The target is a DUF1508 domain-containing protein from Pricia. Its site is a surface of strands and adjoining loops, which a 68-residue minibinder engages with two helices.

Target sequence: MIKITQIDNGHQFEVQTQNGDTLLTSIAYMDKDKMDETIQNLLAVNANKNHFERRTNTEGKFIFSLKDDSGSTIGHSELYDSEAGMENGIKNLGKNLS

Starting binder: GLSPRERREADFRYRFYARAYRRIVRRSRSPRVRARALEKKELLLDFALDNPAMLEYARRRLREFAAQ

A model of the two together, with the target as the first chain:
Amino acid sequence: MIKITQIDNGHQFEVQTQNGDTLLTSIAYMDKDKMDETIQNLLAVNANKNHFERRTNTEGKFIFSLKDDSGSTIGHSELYDSEAGMENGIKNLGKNLS
Amino acid sequence: GLSPRERREADFRYRFYARAYRRIVRRSRSPRVRARALEKKELLLDFALDNPAMLEYARRRLREFAAQ
Repeated sequence: MIKITQIDNGHQFEVQTQNGDTLLTSIAYMDKDKMDETIQNLLAVNANKNHFERRTNTEGKFIFSLKDDSGSTIGHSELYDSEAGMENGIKNLGKNLS
Repeated sequence: GLSPRERREADFRYRFYARAYRRIVRRSRSPRVRARALEKKELLLDFALDNPAMLEYARRRLREFAAQ
């Protein structure tokens, strides 16, 4: 489920589970039309060209970003305590976008 | 140097994450919590800005904000 949030002088969306757990938080957008275009492309048939970038922070926590085929970031996850948790988050994100 | 458009975008992202940082540190006086919050917001800023010069500008502004 996609939840759109109006923020001060900007726009943001989240992809959530049915229980309201956030799987992906978008980058902040200045332009609503750019955010809407990004959402449309994210849900499009050829969204499989998007890819994940996996990182760790200095405390060994795990985070992913979702990137489009131009390398621009669509959004990111929360921090996970384990690699397995992060990989499950990626799997759940795919289920909630299809 | 950044163009005026590039600076506006970098400023927008800096301000967004500076506000998010402030919301966290208003709720905690812990230096450890503040350091973790700053690190996370810098990581998210890095995700949001692909242009190295824009990222450098925005990171500097965020660190200056956090040091106040």

Nothing here is measured: both the structures and the outcomes are computed predictions.

At the start, binder helix 1 lies against target Ile7, Gly10 and the loop from Ala28 to Met30, while helix 2 covers the area around target Arg55, Ile63 and His76. Each round makes one mutation in the parent, the best design so far, and only a predicted improvement is carried forward.

Round 1 is F12L. Binder Phe12, in helix 1, rests against target Gly10, Ala28, Tyr29 and Met30. In the model, F12L likely disfavors complex formation. Leucine reaches the same residues, though binder Leu43 loses contact with target Arg55. A broad aromatic ring may cover this patch better than a branched side chain.

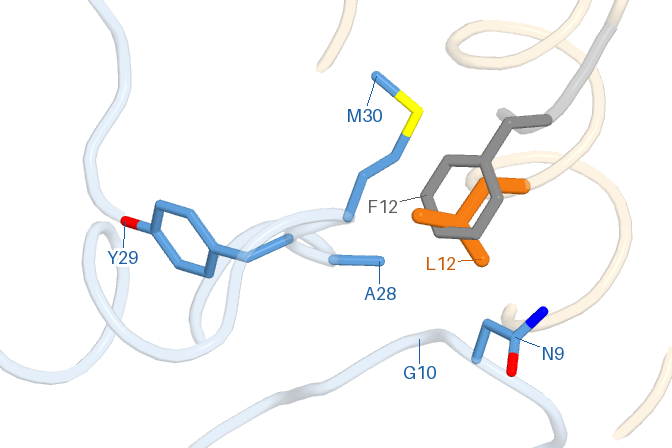
F12L beside target Gly10, Ala28, Tyr29 and Met30, with the old side chain gray, the new one orange and target residues blue. Each close-up shows one of several predicted models, with close polar atoms joined by dashes; a bond that most other predictions lack is treated as absent in the text.

Round 2 makes the same exchange a turn later, F16L, where the ring touches target Ile7 and Ala28. Taken on its own, F16L appears binding-neutral in the prediction, and the parent stands. Leucine keeps Ile7 and gives up Ala28, suggesting that the latter contact is dispensable here.

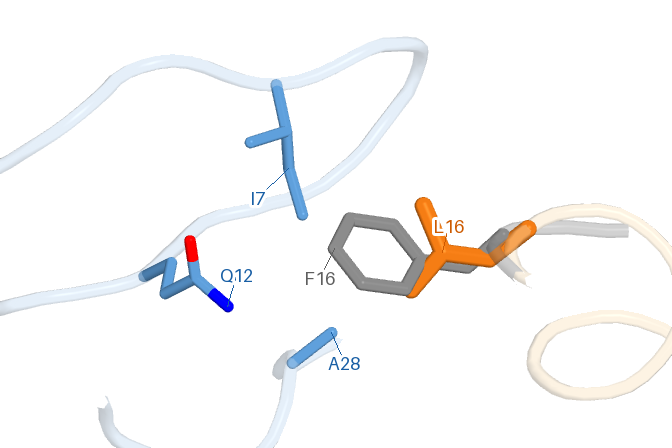
F16L with target Ile7, Gln12 and Ala28.

Round 3 moves to helix 2 with F47Q. Binder Phe47 sits among target Arg55, Ile63, Ser65, Thr73 and His76, and its backbone hydrogen-bonds to Thr73. For this variant, we'd expect weaker binding than the parent's. Glutamine touches and hydrogen-bonds to Thr73 alone. The binder shifts, gaining helix 1 contacts but losing polar links to target Thr58 and Glu59, so the ring probably helps seat helix 2.

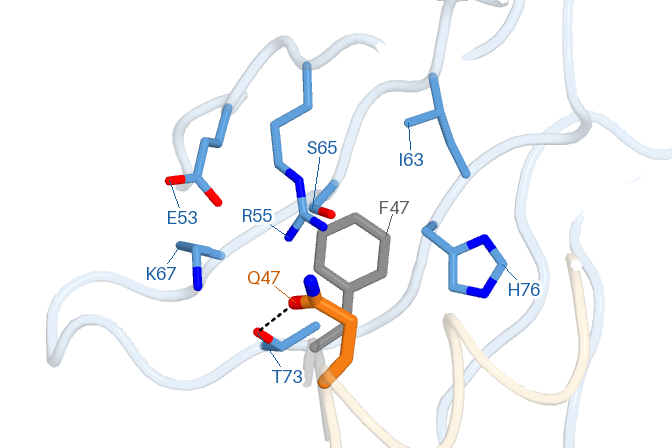
F47Q among target Arg55, Ile63, Ser65, Thr73 and His76.

Round 4, E39R, reverses a charge in helix 2, where binder Glu39 touches target Thr58 and hydrogen-bonds to its side chain and backbone. E39R is predicted to disfavor complex formation. Arginine instead forms a salt bridge with target Glu59, which apparently does not make up for the Thr58 bonds.

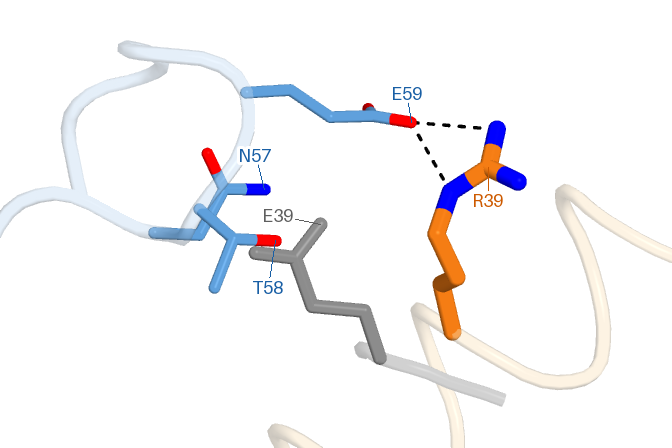
E39R near target Asn57, Thr58 and Glu59.

Round 5, F47H, puts a smaller, polar ring where binder Phe47 meets the patch around target Ile63. By itself, it appears to weaken modelled binding. Histidine keeps target Arg55 and His76 and hydrogen-bonds to Ser65, but loses Ile63 and Thr73, and the binder's polar links to Thr58 and Glu59 break again. Both polar replacements abandon Ile63, which points to a need for hydrophobic contact.

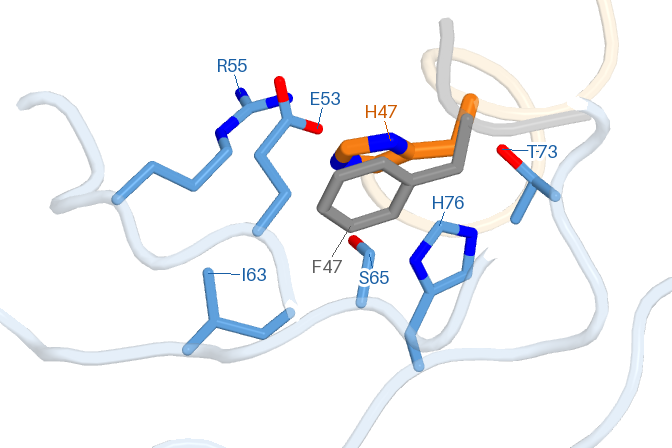
F47H with target Arg55, Ile63, Ser65 and His76.

Round 6, A48M, enlarges a helix 2 residue that touches target Ile27. We'd expect this variant to bind more weakly than the parent. Methionine retains Ile27 and adds target Thr73, so the contacts do not explain the result.

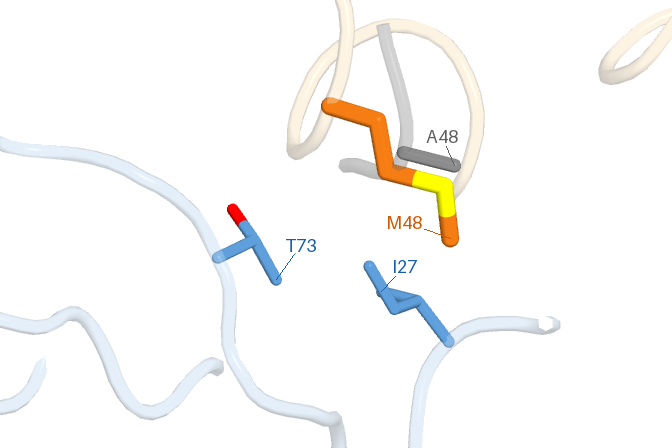
A48M beside target Ile27 and Thr73.

Round 7, E39T, shortens and neutralizes the binder side chain bonded to target Thr58. By prediction, it likely disfavors complex formation. Threonine finds no lasting partner, and binder Leu43 leaves target Arg55. As with arginine, losing the Thr58 bonds is a plausible cost in this parent.

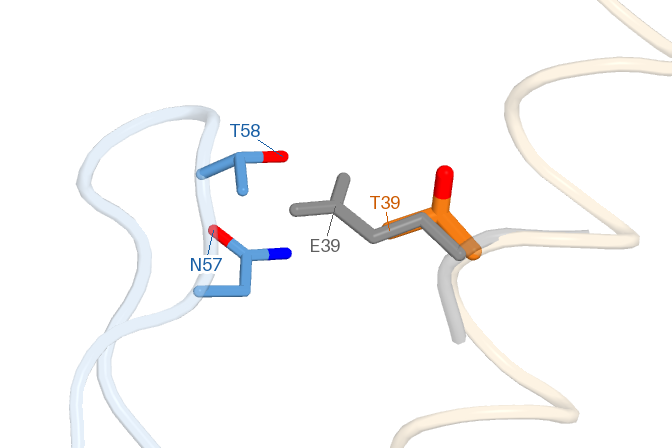
E39T near target Asn57 and Thr58.

Round 8, F12T, puts a small polar residue in place of the ring covering target Gly10 and Ala28 to Met30. Taken alone, it appears to strongly disfavor predicted binding. The binder can no longer be placed reliably on the target. Alongside F12L, this suggests that position 12 depends on a large nonpolar surface.

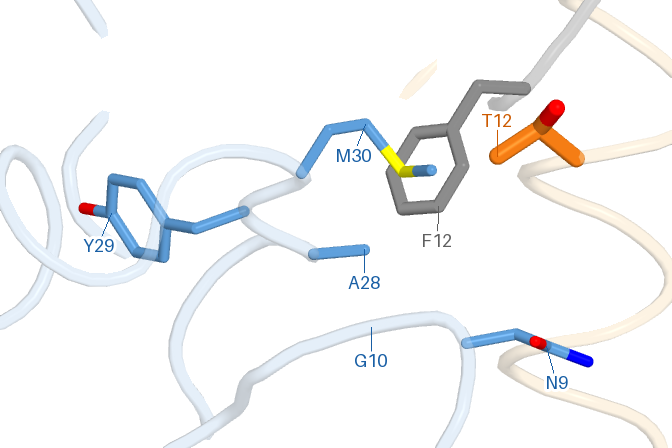
F12T with target Gly10, Ala28, Tyr29 and Met30.

Round 9 is R8I, at a helix 1 residue that only grazes target Met30. For this variant, we'd expect binding on par with the parent's, and Arg8 stays. Isoleucine settles against Met30, but the contact seems too peripheral to matter.

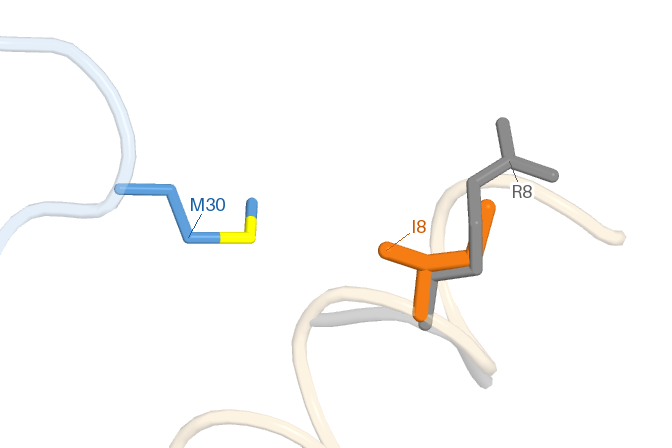
R8I beside target Met30.

Round 10, F16E, introduces a charge where the binder's ring meets target Ile7 and Ala28. The computed effect is to disfavor complex formation. Glutamate merely brushes target Gln12 and Ala28, and binder Ala48 loses target Ile27. Since leucine is tolerated, hydrophobic cover for Ile7 is probably what counts.

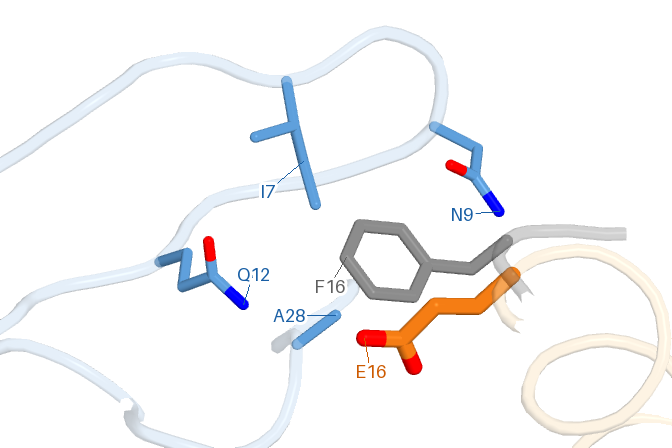
F16E with target Ile7, Gln12 and Ala28.

Round 11 is R13Q, in helix 1, where binder Arg13 hydrogen-bonds to the backbone of target Ala28. Taken on its own, R13Q appears to favor binding in the model, and it enters the parent. Glutamine makes the same bond, so the contacts offer no clear explanation. A shorter, neutral donor may cost less to hold in place.

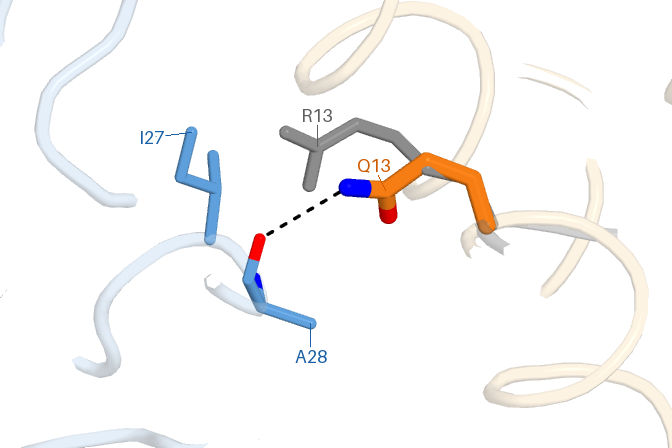
R13Q beside target Ile27 and Ala28.

Round 12 is R23Q. In the new parent, Arg23 of helix 1 forms a salt bridge with target Asp8. We'd expect the variant to bind about as well as the parent, so it is not kept. Glutamine has no persistent target contact, implying that the bridge contributes little.

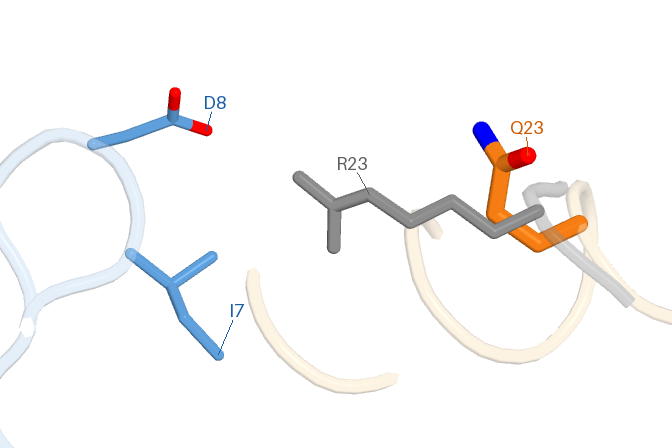
R23Q near target Ile7 and Asp8.

Round 13, L44A, trims a helix 2 side chain that leans on target His76. In the model, L44A likely favors complex formation, and it is carried forward. Alanine hardly reaches His76, but binder Phe16 gains target Gly10 and Gln12, and binder Tyr17 hydrogen-bonds to Gln12. Less bulk on helix 2 may let helix 1 settle closer. Binder Glu39 loses its hold on target Thr58, so those bonds are not needed in every arrangement.

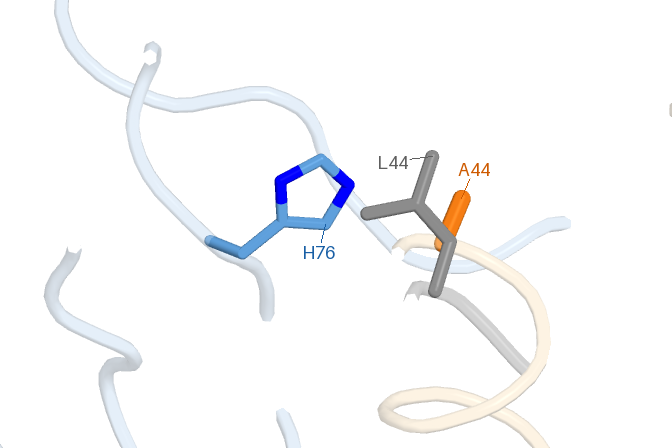
L44A beside target His76.

Round 14, Y17E, replaces the helix 1 tyrosine now bonded to target Gln12. By itself, it appears to weaken predicted binding sharply. Glutamate only skims Gln12, the binder shifts, and the salt bridge from binder Asp46 to target Arg55 is lost. The missing ring, the added charge or both may be responsible.

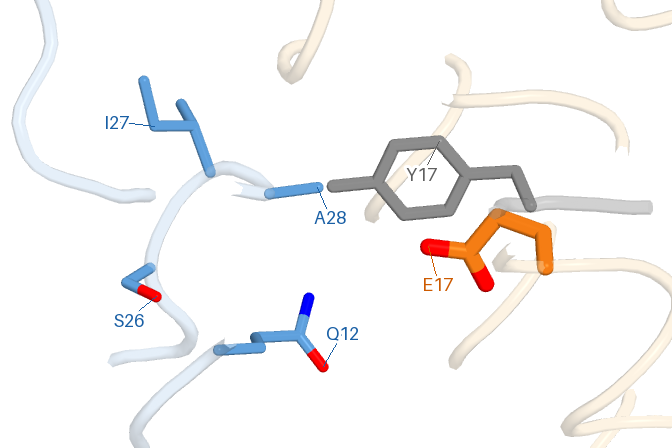
Y17E with target Gln12, Ser26, Ile27 and Ala28.

Round 15, Y17W, exchanges the same Gln12-bonded tyrosine for a larger ring system. For this variant, we'd expect stronger binding than the parent's, and it becomes the parent. Tryptophan lies against target Gln12 without the hydrogen bond. Binder Leu43 gains target His76, while binder Glu39 loses a bond to target Asn57. Together with Y17E, this suggests that aromatic surface matters more here than hydrogen bonding.

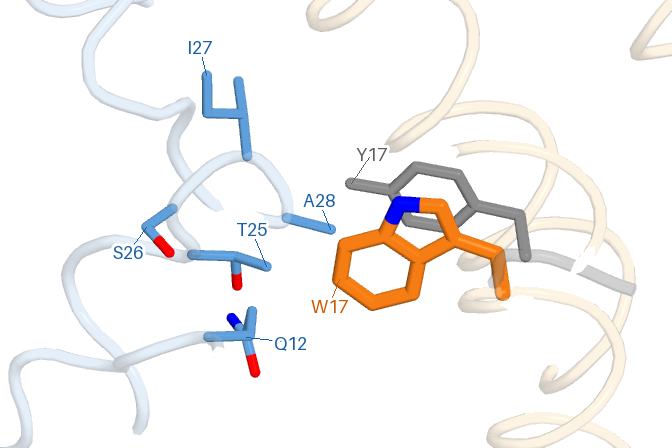
Y17W with target Gln12 and Thr25 to Ala28.

Round 16 is R23L, with binder Arg23 now resting on target Ile7. The prediction is that R23L likely leaves complex formation unaffected, and arginine stays. Leucine also touches Ile7. As glutamine is neutral too in an earlier parent, this position seems to contribute little.

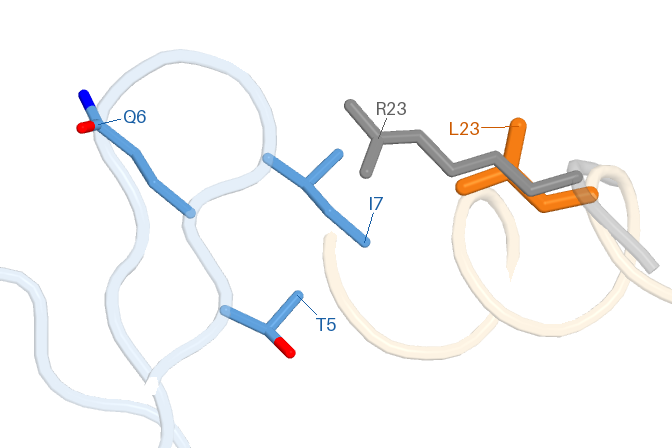
R23L near target Thr5, Gln6 and Ile7.

The best design is R13Q/L44A/Y17W, with a confidently modelled interface and predicted binding far better than the starting binder's.

Its sequence: GLSPRERREADFQYRFWARAYRRIVRRSRSPRVRARALEKKELALDFALDNPAMLEYARRRLREFAAQ

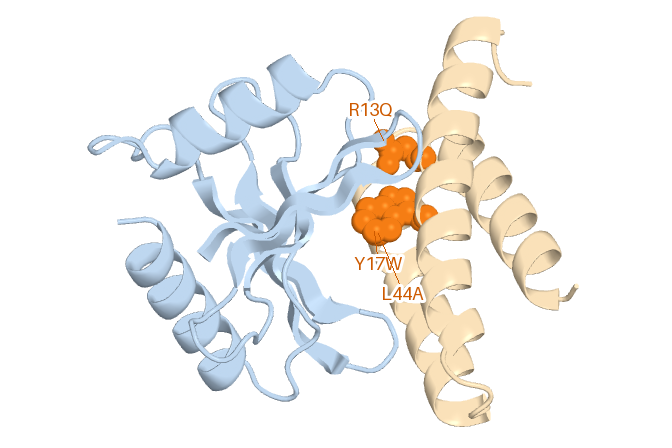
The final complex, with the target pale blue, the binder pale orange and the R13Q/L44A/Y17W side chains as orange spheres.

The predictions favor a binder with an aromatic anchor on each helix: Phe12 over target Gly10 and the Ala28 to Met30 loop, and Phe47 among target Arg55, Ile63, Ser65 and His76. Helix 1 also does best with a hydrophobic residue at 16 against target Ile7, a large aromatic at 17 against target Gln12, and glutamine at 13 bonding to the target's Ala28 backbone. On helix 2, alanine is preferred to the larger residues tried at 44 and 48. Binder positions 8 and 23 tolerate the changes tried.

The predictions argue against smaller or polar replacements at binder positions 12 and 47, and against glutamate at 16 or 17. Binder Glu39 is preferred to arginine or threonine in the starting design, but it ends up near the like charge of target Glu59, so that preference may not carry over. An added salt bridge or contact is not enough on its own to improve predicted binding to this target.